Interviewer: What chemical problem does this site pose?

Designer: The target is an antitoxin Xre/MbcA/ParS-like toxin-binding domain-containing protein from Gammaproteobacteria. Its helices and loops present greasy side chains among polar groups, so a binder must cover the former without stranding the latter away from water. All structures and outcomes here come from computation, with nothing measured in a laboratory.

Interviewer: The target sequence is: MRAEPSTIENHTAAVLDAAERICASRVQTRTWFHNEPIDVFDGQTAEQLVAAGHTEALCRYLRSLDAGWLG

The starting nanobody is: QVQLQESGGGLVQAGGSLRLSCAASGYTYNIDRNAWYRQAPGKEREFVAAILSIKLIRYADSVKGRFTISRDNAKNTVYLQMNSLKPEDTAVYYCAARVRIGGGQYDYWGQGTQVTVSS

Predicted starting complex, target first:
Amino acid sequence: MRAEPSTIENHTAAVLDAAERICASRVQTRTWFHNEPIDVFDGQTAEQLVAAGHTEALCRYLRSLDAGWLG
Amino acid sequence: QVQLQESGGGLVQAGGSLRLSCAASGYTYNIDRNAWYRQAPGKEREFVAAILSIKLIRYADSVKGRFTISRDNAKNTVYLQMNSLKPEDTAVYYCAARVRIGGGQYDYWGQGTQVTVSS
Repeated sequence: MRAEPSTIENHTAAVLDAAERICASRVQTRTWFHNEPIDVFDGQTAEQLVAAGHTEALCRYLRSLDAGWLG
Repeated sequence: QVQLQESGGGLVQAGGSLRLSCAASGYTYNIDRNAWYRQAPGKEREFVAAILSIKLIRYADSVKGRFTISRDNAKNTVYLQMNSLKPEDTAVYYCAARVRIGGGQYDYWGQGTQVTVSS
């Protein structure tokens, strides 16, 4: 079964929310989502990872990075 | 072990610009993130900016829109471009790196570089 469009929207929102907790910038998060290759995910962008069904893995990774910046 | 060396500080008039550099050497393979902090006399060290290995960037509200952090991976160097400087930006600026090794996380700090902004 392929994901429905609304499921992709929900997955995208989850990734954007996780990244925005790190950088506190909606504009930066959207730019990053579409454009930045992520080395630990074989150079895929966050957008490509969501489209390929890897949202949960990406969100777990982002949560692992969310410690210590503001301390 | 990671060693960090800051450079580029100095005296500048309000409204001016400076570019700080932070060169990393040693075992830099597992640097997870780089950051700049600053400490003014009589105050606690405060966060300024950070960049993750995945290119996500965070700024303190007081510097947003004026400061830009960037990283040159080929040179293992992190930069802080500081524009529209104000006297309240006067501080010693420290670069920091977080390294993830095995199950642990380790923070390394430079010795600091002085930035003085005169009115």

Numbering is sequential along each chain, without an antibody scheme, and each candidate is compared with the parent, the best design so far. What does Arg58→Lys in the binder's CDR2 do?

Designer: It comes out behind in the prediction. Arg58 hydrogen-bonds to the backbone of target Arg21 and Ile22 and rests against Cys23 and Ala24. Lysine merely touches Ile22, suggesting that charge cannot replace arginine's forked array of donors.

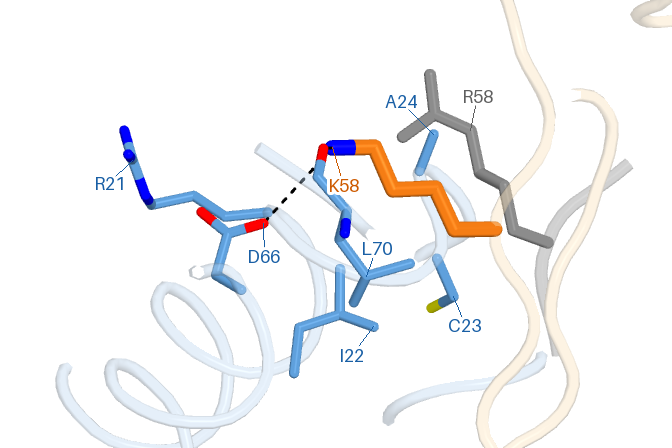
Arg58→Lys is shown near target Arg21, Ile22 and Cys23, with the old side chain gray, the new one orange and target residues blue. These views use one predicted model apiece and draw its polar contacts as dashes; the description keeps to bonds found in a majority of the models.

Interviewer: And Arg58→Tyr with Ala35→Gln in CDR1?

Designer: That pair falls far behind, and the model cannot place it reliably. Tyrosine probably forfeits arginine's backbone bonds, while Ala35 has no steady target contact to lose. Neither swap can be blamed alone.

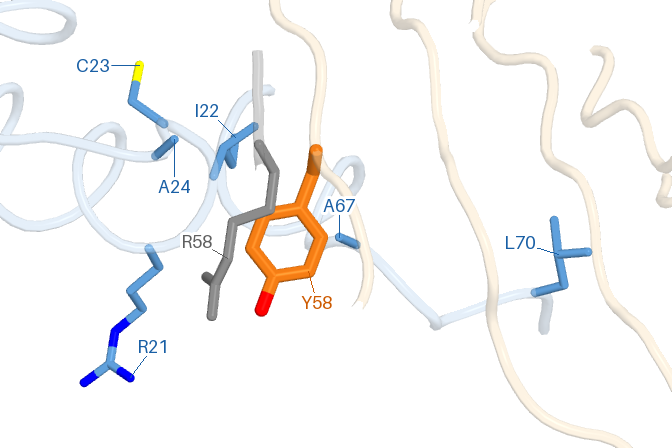
Arg58→Tyr is shown beside target Arg21, Ile22, Cys23 and Ala24.

Interviewer: What about Leu56→Trp in CDR2?

Designer: The prediction puts it far behind. Leu56 nestles among target Ala19, Ile22, Cys23 and Trp32, all in helices. Tryptophan yields no dependable complex, plausibly because its rings are too large for that space.

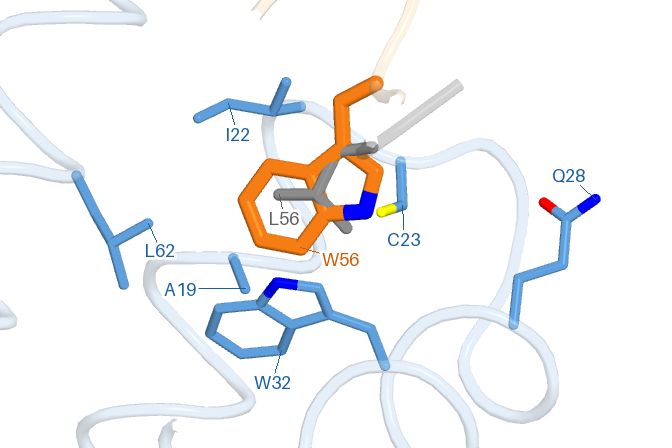
Leu56→Trp appears among target Ala19, Ile22, Cys23 and Trp32.

Interviewer: How do Ile54→Leu and Lys55→Leu fare together in that loop?

Designer: They come out behind, with the docking uncertain. In the parent, Ile54 meets target Tyr61 and Leu65 and makes a backbone hydrogen bond to Trp32, while Lys55 lies against target Glu36. Altered branching or lost charge could be responsible.

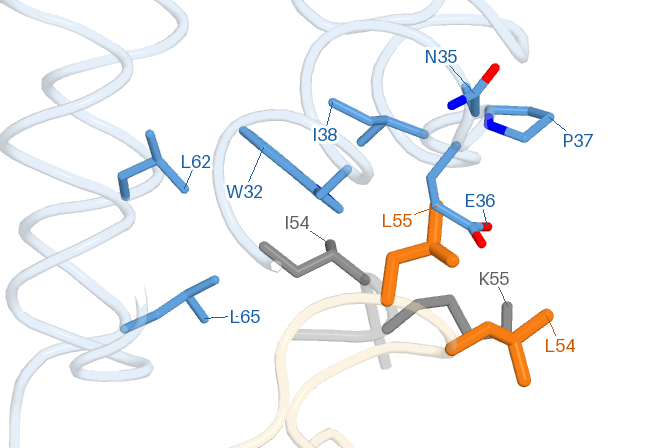
Ile54→Leu and Lys55→Leu are laid onto the parent's pose near target Trp32, Glu36 and Leu65.

Interviewer: What happens with Arg33→Glu in CDR1?

Designer: It trails the parent in the prediction. Arg33 bonds to the backbone of target Leu65 and leans on Trp69. Glutamate cannot donate that bond and may sit poorly beside the aromatic ring, though its placement is unreliable.

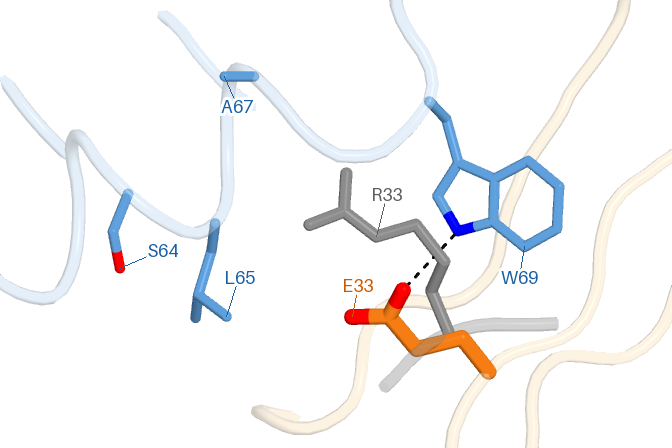
Arg33→Glu is shown near target Leu65 and Trp69.

Interviewer: And Leu56→Lys?

Designer: This candidate lands far behind, without a trustworthy arrangement. The likely cost is burying a charge where leucine meets target Ile22 and Trp32. Together with tryptophan, it suggests that both size and hydrophobicity matter here.

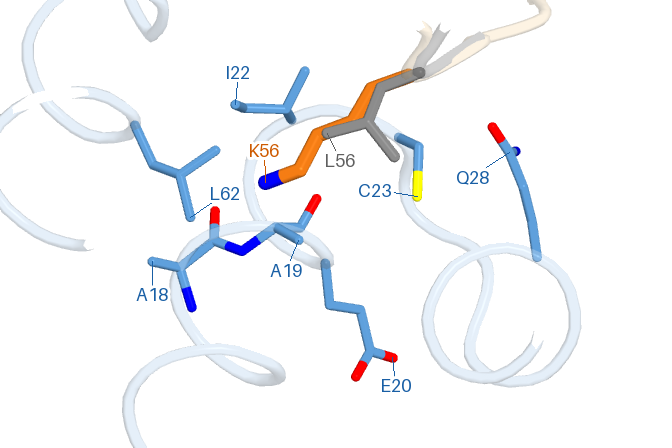
Leu56→Lys is laid onto the parent's pose near target Ala19, Ile22 and Cys23.

Interviewer: What of Ile54→Met with Ile57→Asp, both in CDR2?

Designer: They come out far behind, and no convincing complex emerges. The parent's isoleucines make backbone hydrogen bonds to target Trp32 and Gln28, respectively. Replacing both may unsettle that stretch of the loop, but their effects cannot be separated.

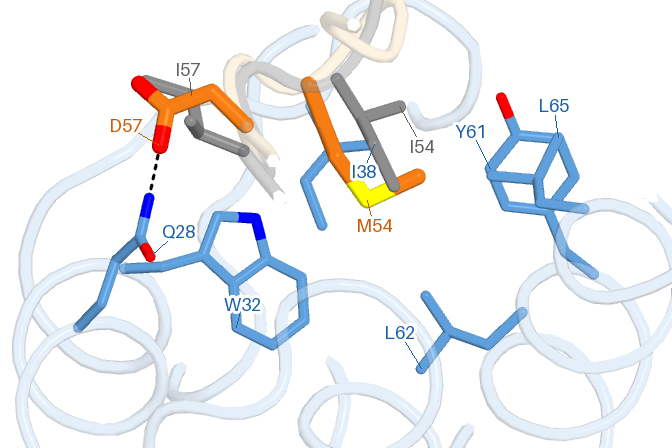
Ile54→Met and Ile57→Asp appear with target Gln28, Trp32, Tyr61 and Leu65.

Interviewer: How does Arg33→Leu do?

Designer: It comes out ahead in the prediction and becomes the parent. Leucine gives up the bond to target Leu65 but stays against Trp69, and binder Asp32 now contacts Leu65. Since glutamate falls behind, an uncharged, greasy side chain seems the better neighbour for that tryptophan.

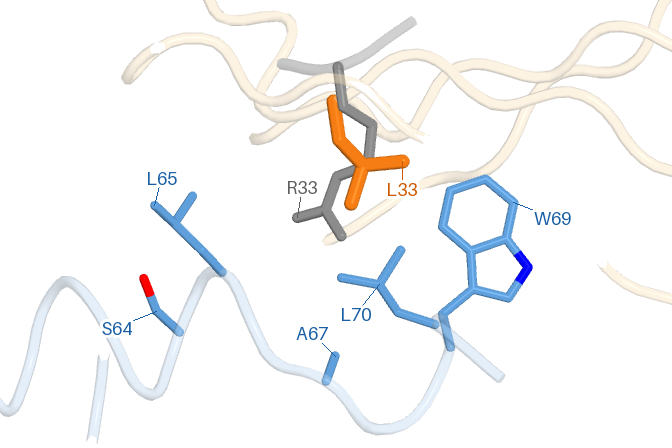
Arg33→Leu is shown beside target Leu65, Trp69 and Leu70.

Interviewer: What does Ile57→Tyr do on that parent?

Designer: It finishes about level, so Ile57 stays. The backbone bond to target Gln28 persists, and tyrosine also leans on that residue. Elsewhere, binder Phe47, Ala96 and Arg98 reach target Trp69, Leu70 and Ala67, respectively, yet these additions bring no clear predicted benefit.

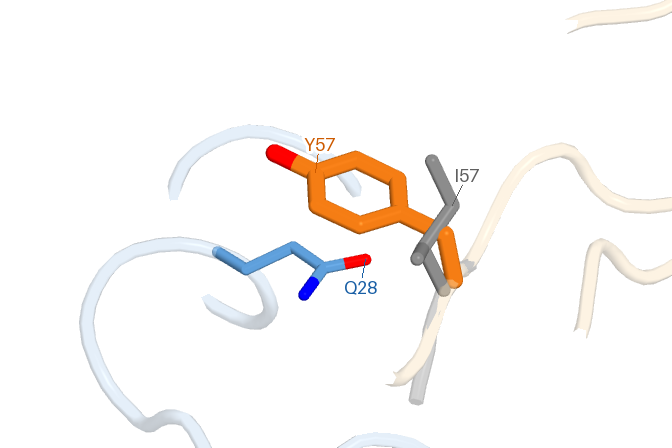
Ile57→Tyr is shown with target Gln28.

Interviewer: And Arg100→Tyr in CDR3?

Designer: That drops far behind in the prediction. Arg100 hydrogen-bonds to target Ser64, whereas tyrosine rests against it and bonds to its backbone. So modest a change in contacts does not explain the size of the loss.

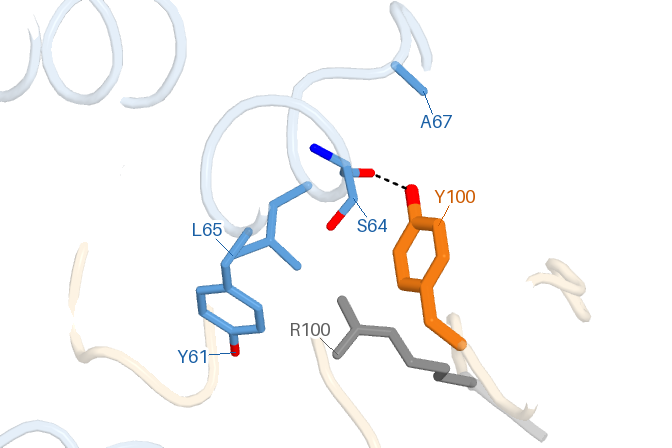
Arg100→Tyr appears near target Tyr61, Ser64 and Leu65.

Interviewer: What about Arg98→Val, also in CDR3?

Designer: Valine comes out behind. Arg98 only grazes target Ala67 and Trp69, while valine settles against Trp69. The closer contact does not account for the result.

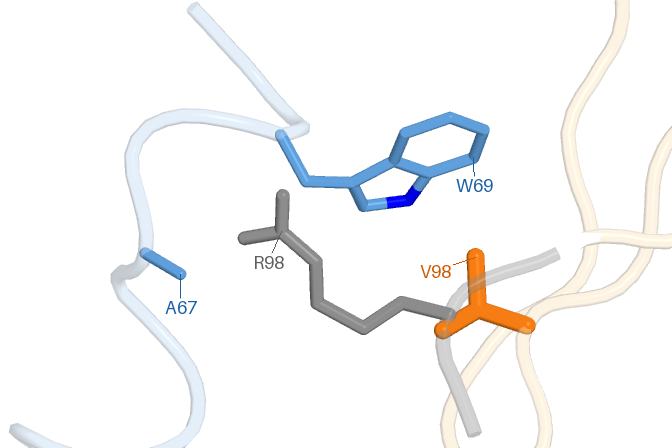
Arg98→Val is shown near target Ala67 and Trp69.

Interviewer: How about Ile54→Val with Lys55→Gly?

Designer: The prediction is roughly a tie, and the parent stays. Valine keeps isoleucine's contacts and adds target Ile38 and Leu62. Binder Ser53 gains a hydrogen bond to target Tyr61, and binder Phe47 meets Trp69. However, glycine loses lysine's salt bridge to target Glu36, and binder Leu56 leaves Gln28. Gains and losses may cancel.

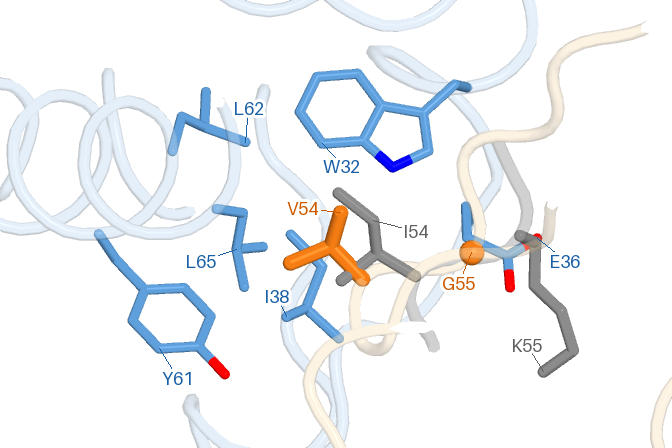
Ile54→Val and Lys55→Gly appear with target Trp32, Glu36, Ile38 and Leu62.

Interviewer: And Leu52→Phe in CDR2 with Lys55→Gly?

Designer: This pair comes out ahead, and both swaps carry forward. Phenylalanine touches target Ile22 and Leu65 as leucine does, while glycine drops the salt bridge and only brushes target Gln28 and Glu36. The ring may fill the space better, or glycine may ease the loop's turn, but neither swap earns the credit alone.

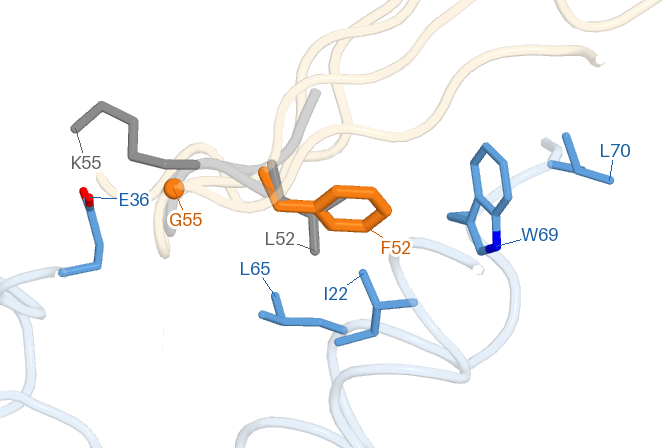
Leu52→Phe and Lys55→Gly are shown near target Ile22, Glu36 and Leu65.

Interviewer: What does Ile54→Val do by itself here?

Designer: It moves ahead in the prediction and joins the parent. Valine retains the backbone bond to target Trp32 and the contacts with Trp32, Ile38, Tyr61 and Leu65, and adds Leu62. The smaller side chain may let the loop seat more snugly. Given the earlier tie, the benefit may depend on its neighbours.

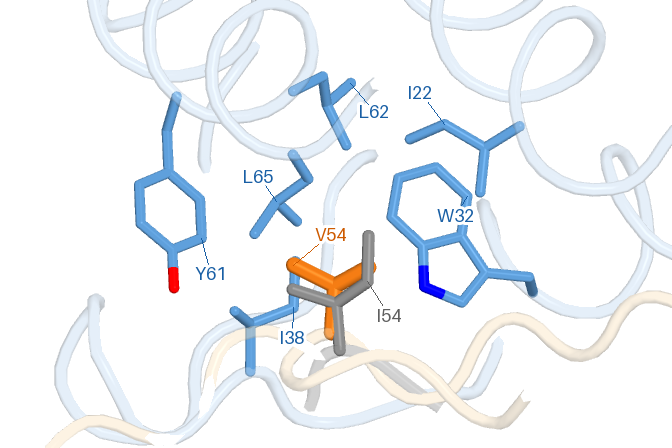
Ile54→Val appears among target Trp32, Ile38, Tyr61, Leu62 and Leu65.

Interviewer: How does Arg98→Leu fare?

Designer: It ends up behind. Arginine skims target Ala67 and Gly68 in this parent. Leucine reaches Trp69, but binder Gln105 loses its hydrogen bond to the backbone of target Ser64, possibly because CDR3 shifts.

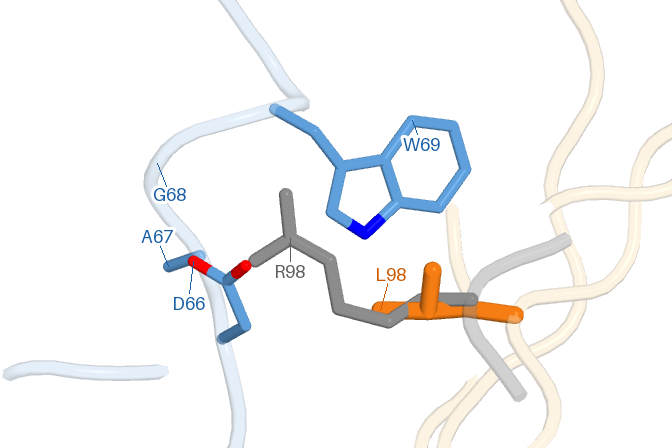
Arg98→Leu is shown beside target Ala67, Gly68 and Trp69.

Interviewer: And Arg98→Tyr?

Designer: The prediction places it behind too. Tyrosine meets target Trp69, but binder Gln105 and Arg58 lose their bonds to target Ser64 and Arg21, and binder Leu56 parts from Gln28. Valine, leucine and tyrosine all reach Trp69 and all trail, so arginine may contribute through charge or loop shape.

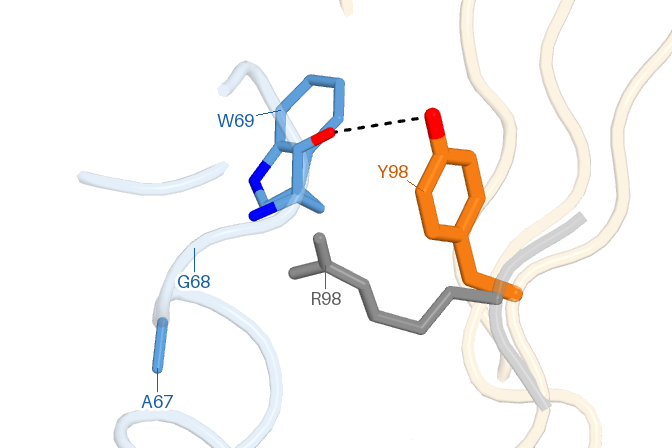
Arg98→Tyr appears with target Ala67, Gly68 and Trp69.

Interviewer: What about Asp32→Gly in the binder's CDR1?

Designer: Glycine comes out behind. Aspartate rests against target Leu65, which glycine scarcely reaches. The missing side chain or a floppier loop could explain the cost.

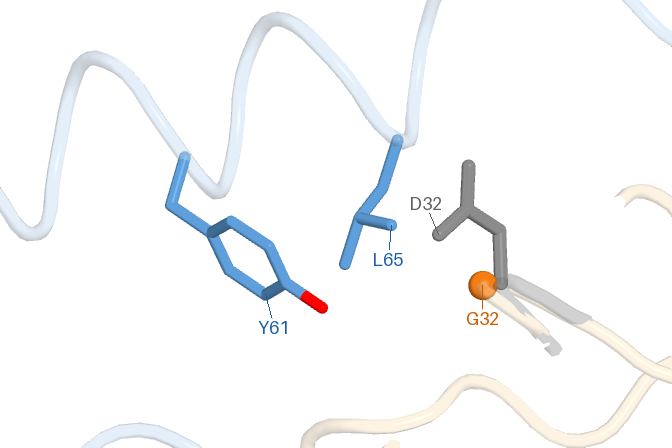
Asp32→Gly is shown near target Tyr61 and Leu65.

Interviewer: What happens with Phe52→Val?

Designer: It falls behind in the prediction. In this parent phenylalanine contacts target Ile22, while valine touches both Ile22 and Leu65. Those contacts don't explain the loss, though the larger ring may fill the space more fully.

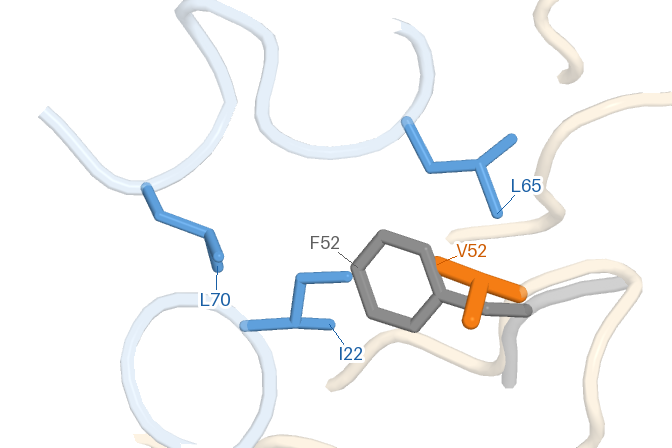
Phe52→Val appears beside target Ile22, Leu65 and Leu70.

Interviewer: And Asp32→Tyr with Val54→Ile?

Designer: Together they come out far behind. Tyrosine keeps the contact with target Leu65, but isoleucine no longer nestles against Trp32 or Leu62, although its backbone bond survives. Binder Ser53 and Gln105 lose their hydrogen bonds and Leu56 leaves target Gln28, while new contacts form with target Leu65 and Leu70. Undoing the valine swap probably explains part of the loss, and tyrosine's share is unknown.

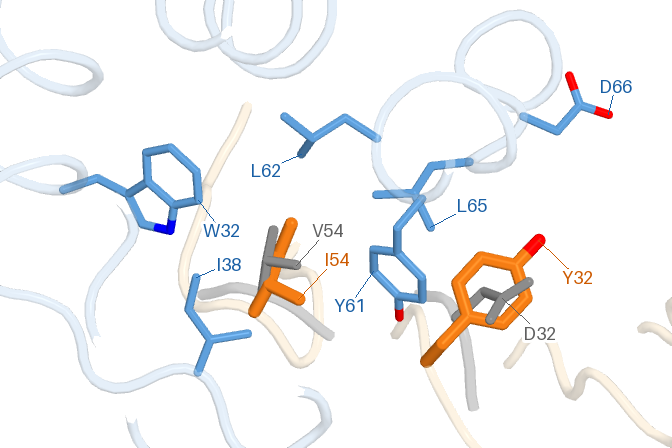
Asp32→Tyr and Val54→Ile are shown with target Trp32, Tyr61, Leu62 and Leu65.

Interviewer: Which design is best overall?

Designer: The one carrying Arg33→Leu, Leu52→Phe, Ile54→Val and Lys55→Gly. It comes out far ahead of the start, with a confidently predicted interface.

Its sequence is: QVQLQESGGGLVQAGGSLRLSCAASGYTYNIDLNAWYRQAPGKEREFVAAIFSVGLIRYADSVKGRFTISRDNAKNTVYLQMNSLKPEDTAVYYCAARVRIGGGQYDYWGQGTQVTVSS

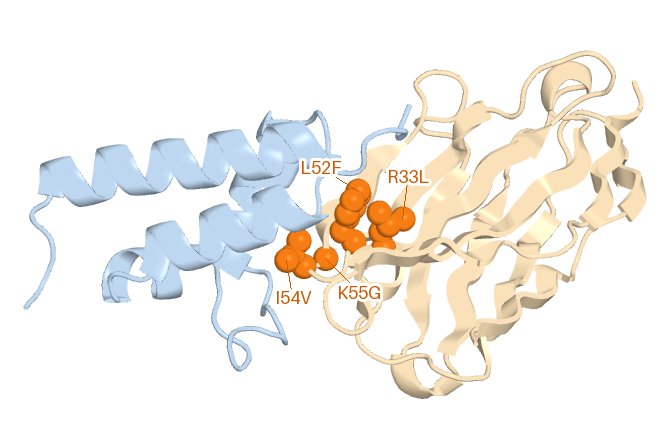
The final complex shows the target in pale blue, the binder in pale orange and the side chains that differ from the start as orange spheres.

Interviewer: What does this target want from a binder?

Designer: The predictions favor an interface carried by CDR2, with hydrophobic side chains of well-matched size. Binder Phe52 covers target Ile22, Val54 fits among target Trp32, Ile38, Tyr61, Leu62 and Leu65, and Leu56 sits by target Ala19, Ile22 and Cys23. Around that core, binder positions 54 and 57 make backbone hydrogen bonds, Arg58 bonds to the target's backbone, Ser53 to target Tyr61, and Arg100 and Gln105 to target Ser64.

On the binder, they also favor leucine over either charged residue tried at 33, aspartate over glycine at 32, and arginine at 98. Glycine at 55 does well alongside Phe52, and 57 tolerates tyrosine. They argue against extra bulk or a charge at 56, shrinking 52 to valine, and trading away the arginines at 58, 98 or 100, even when a replacement appears to touch more of the target.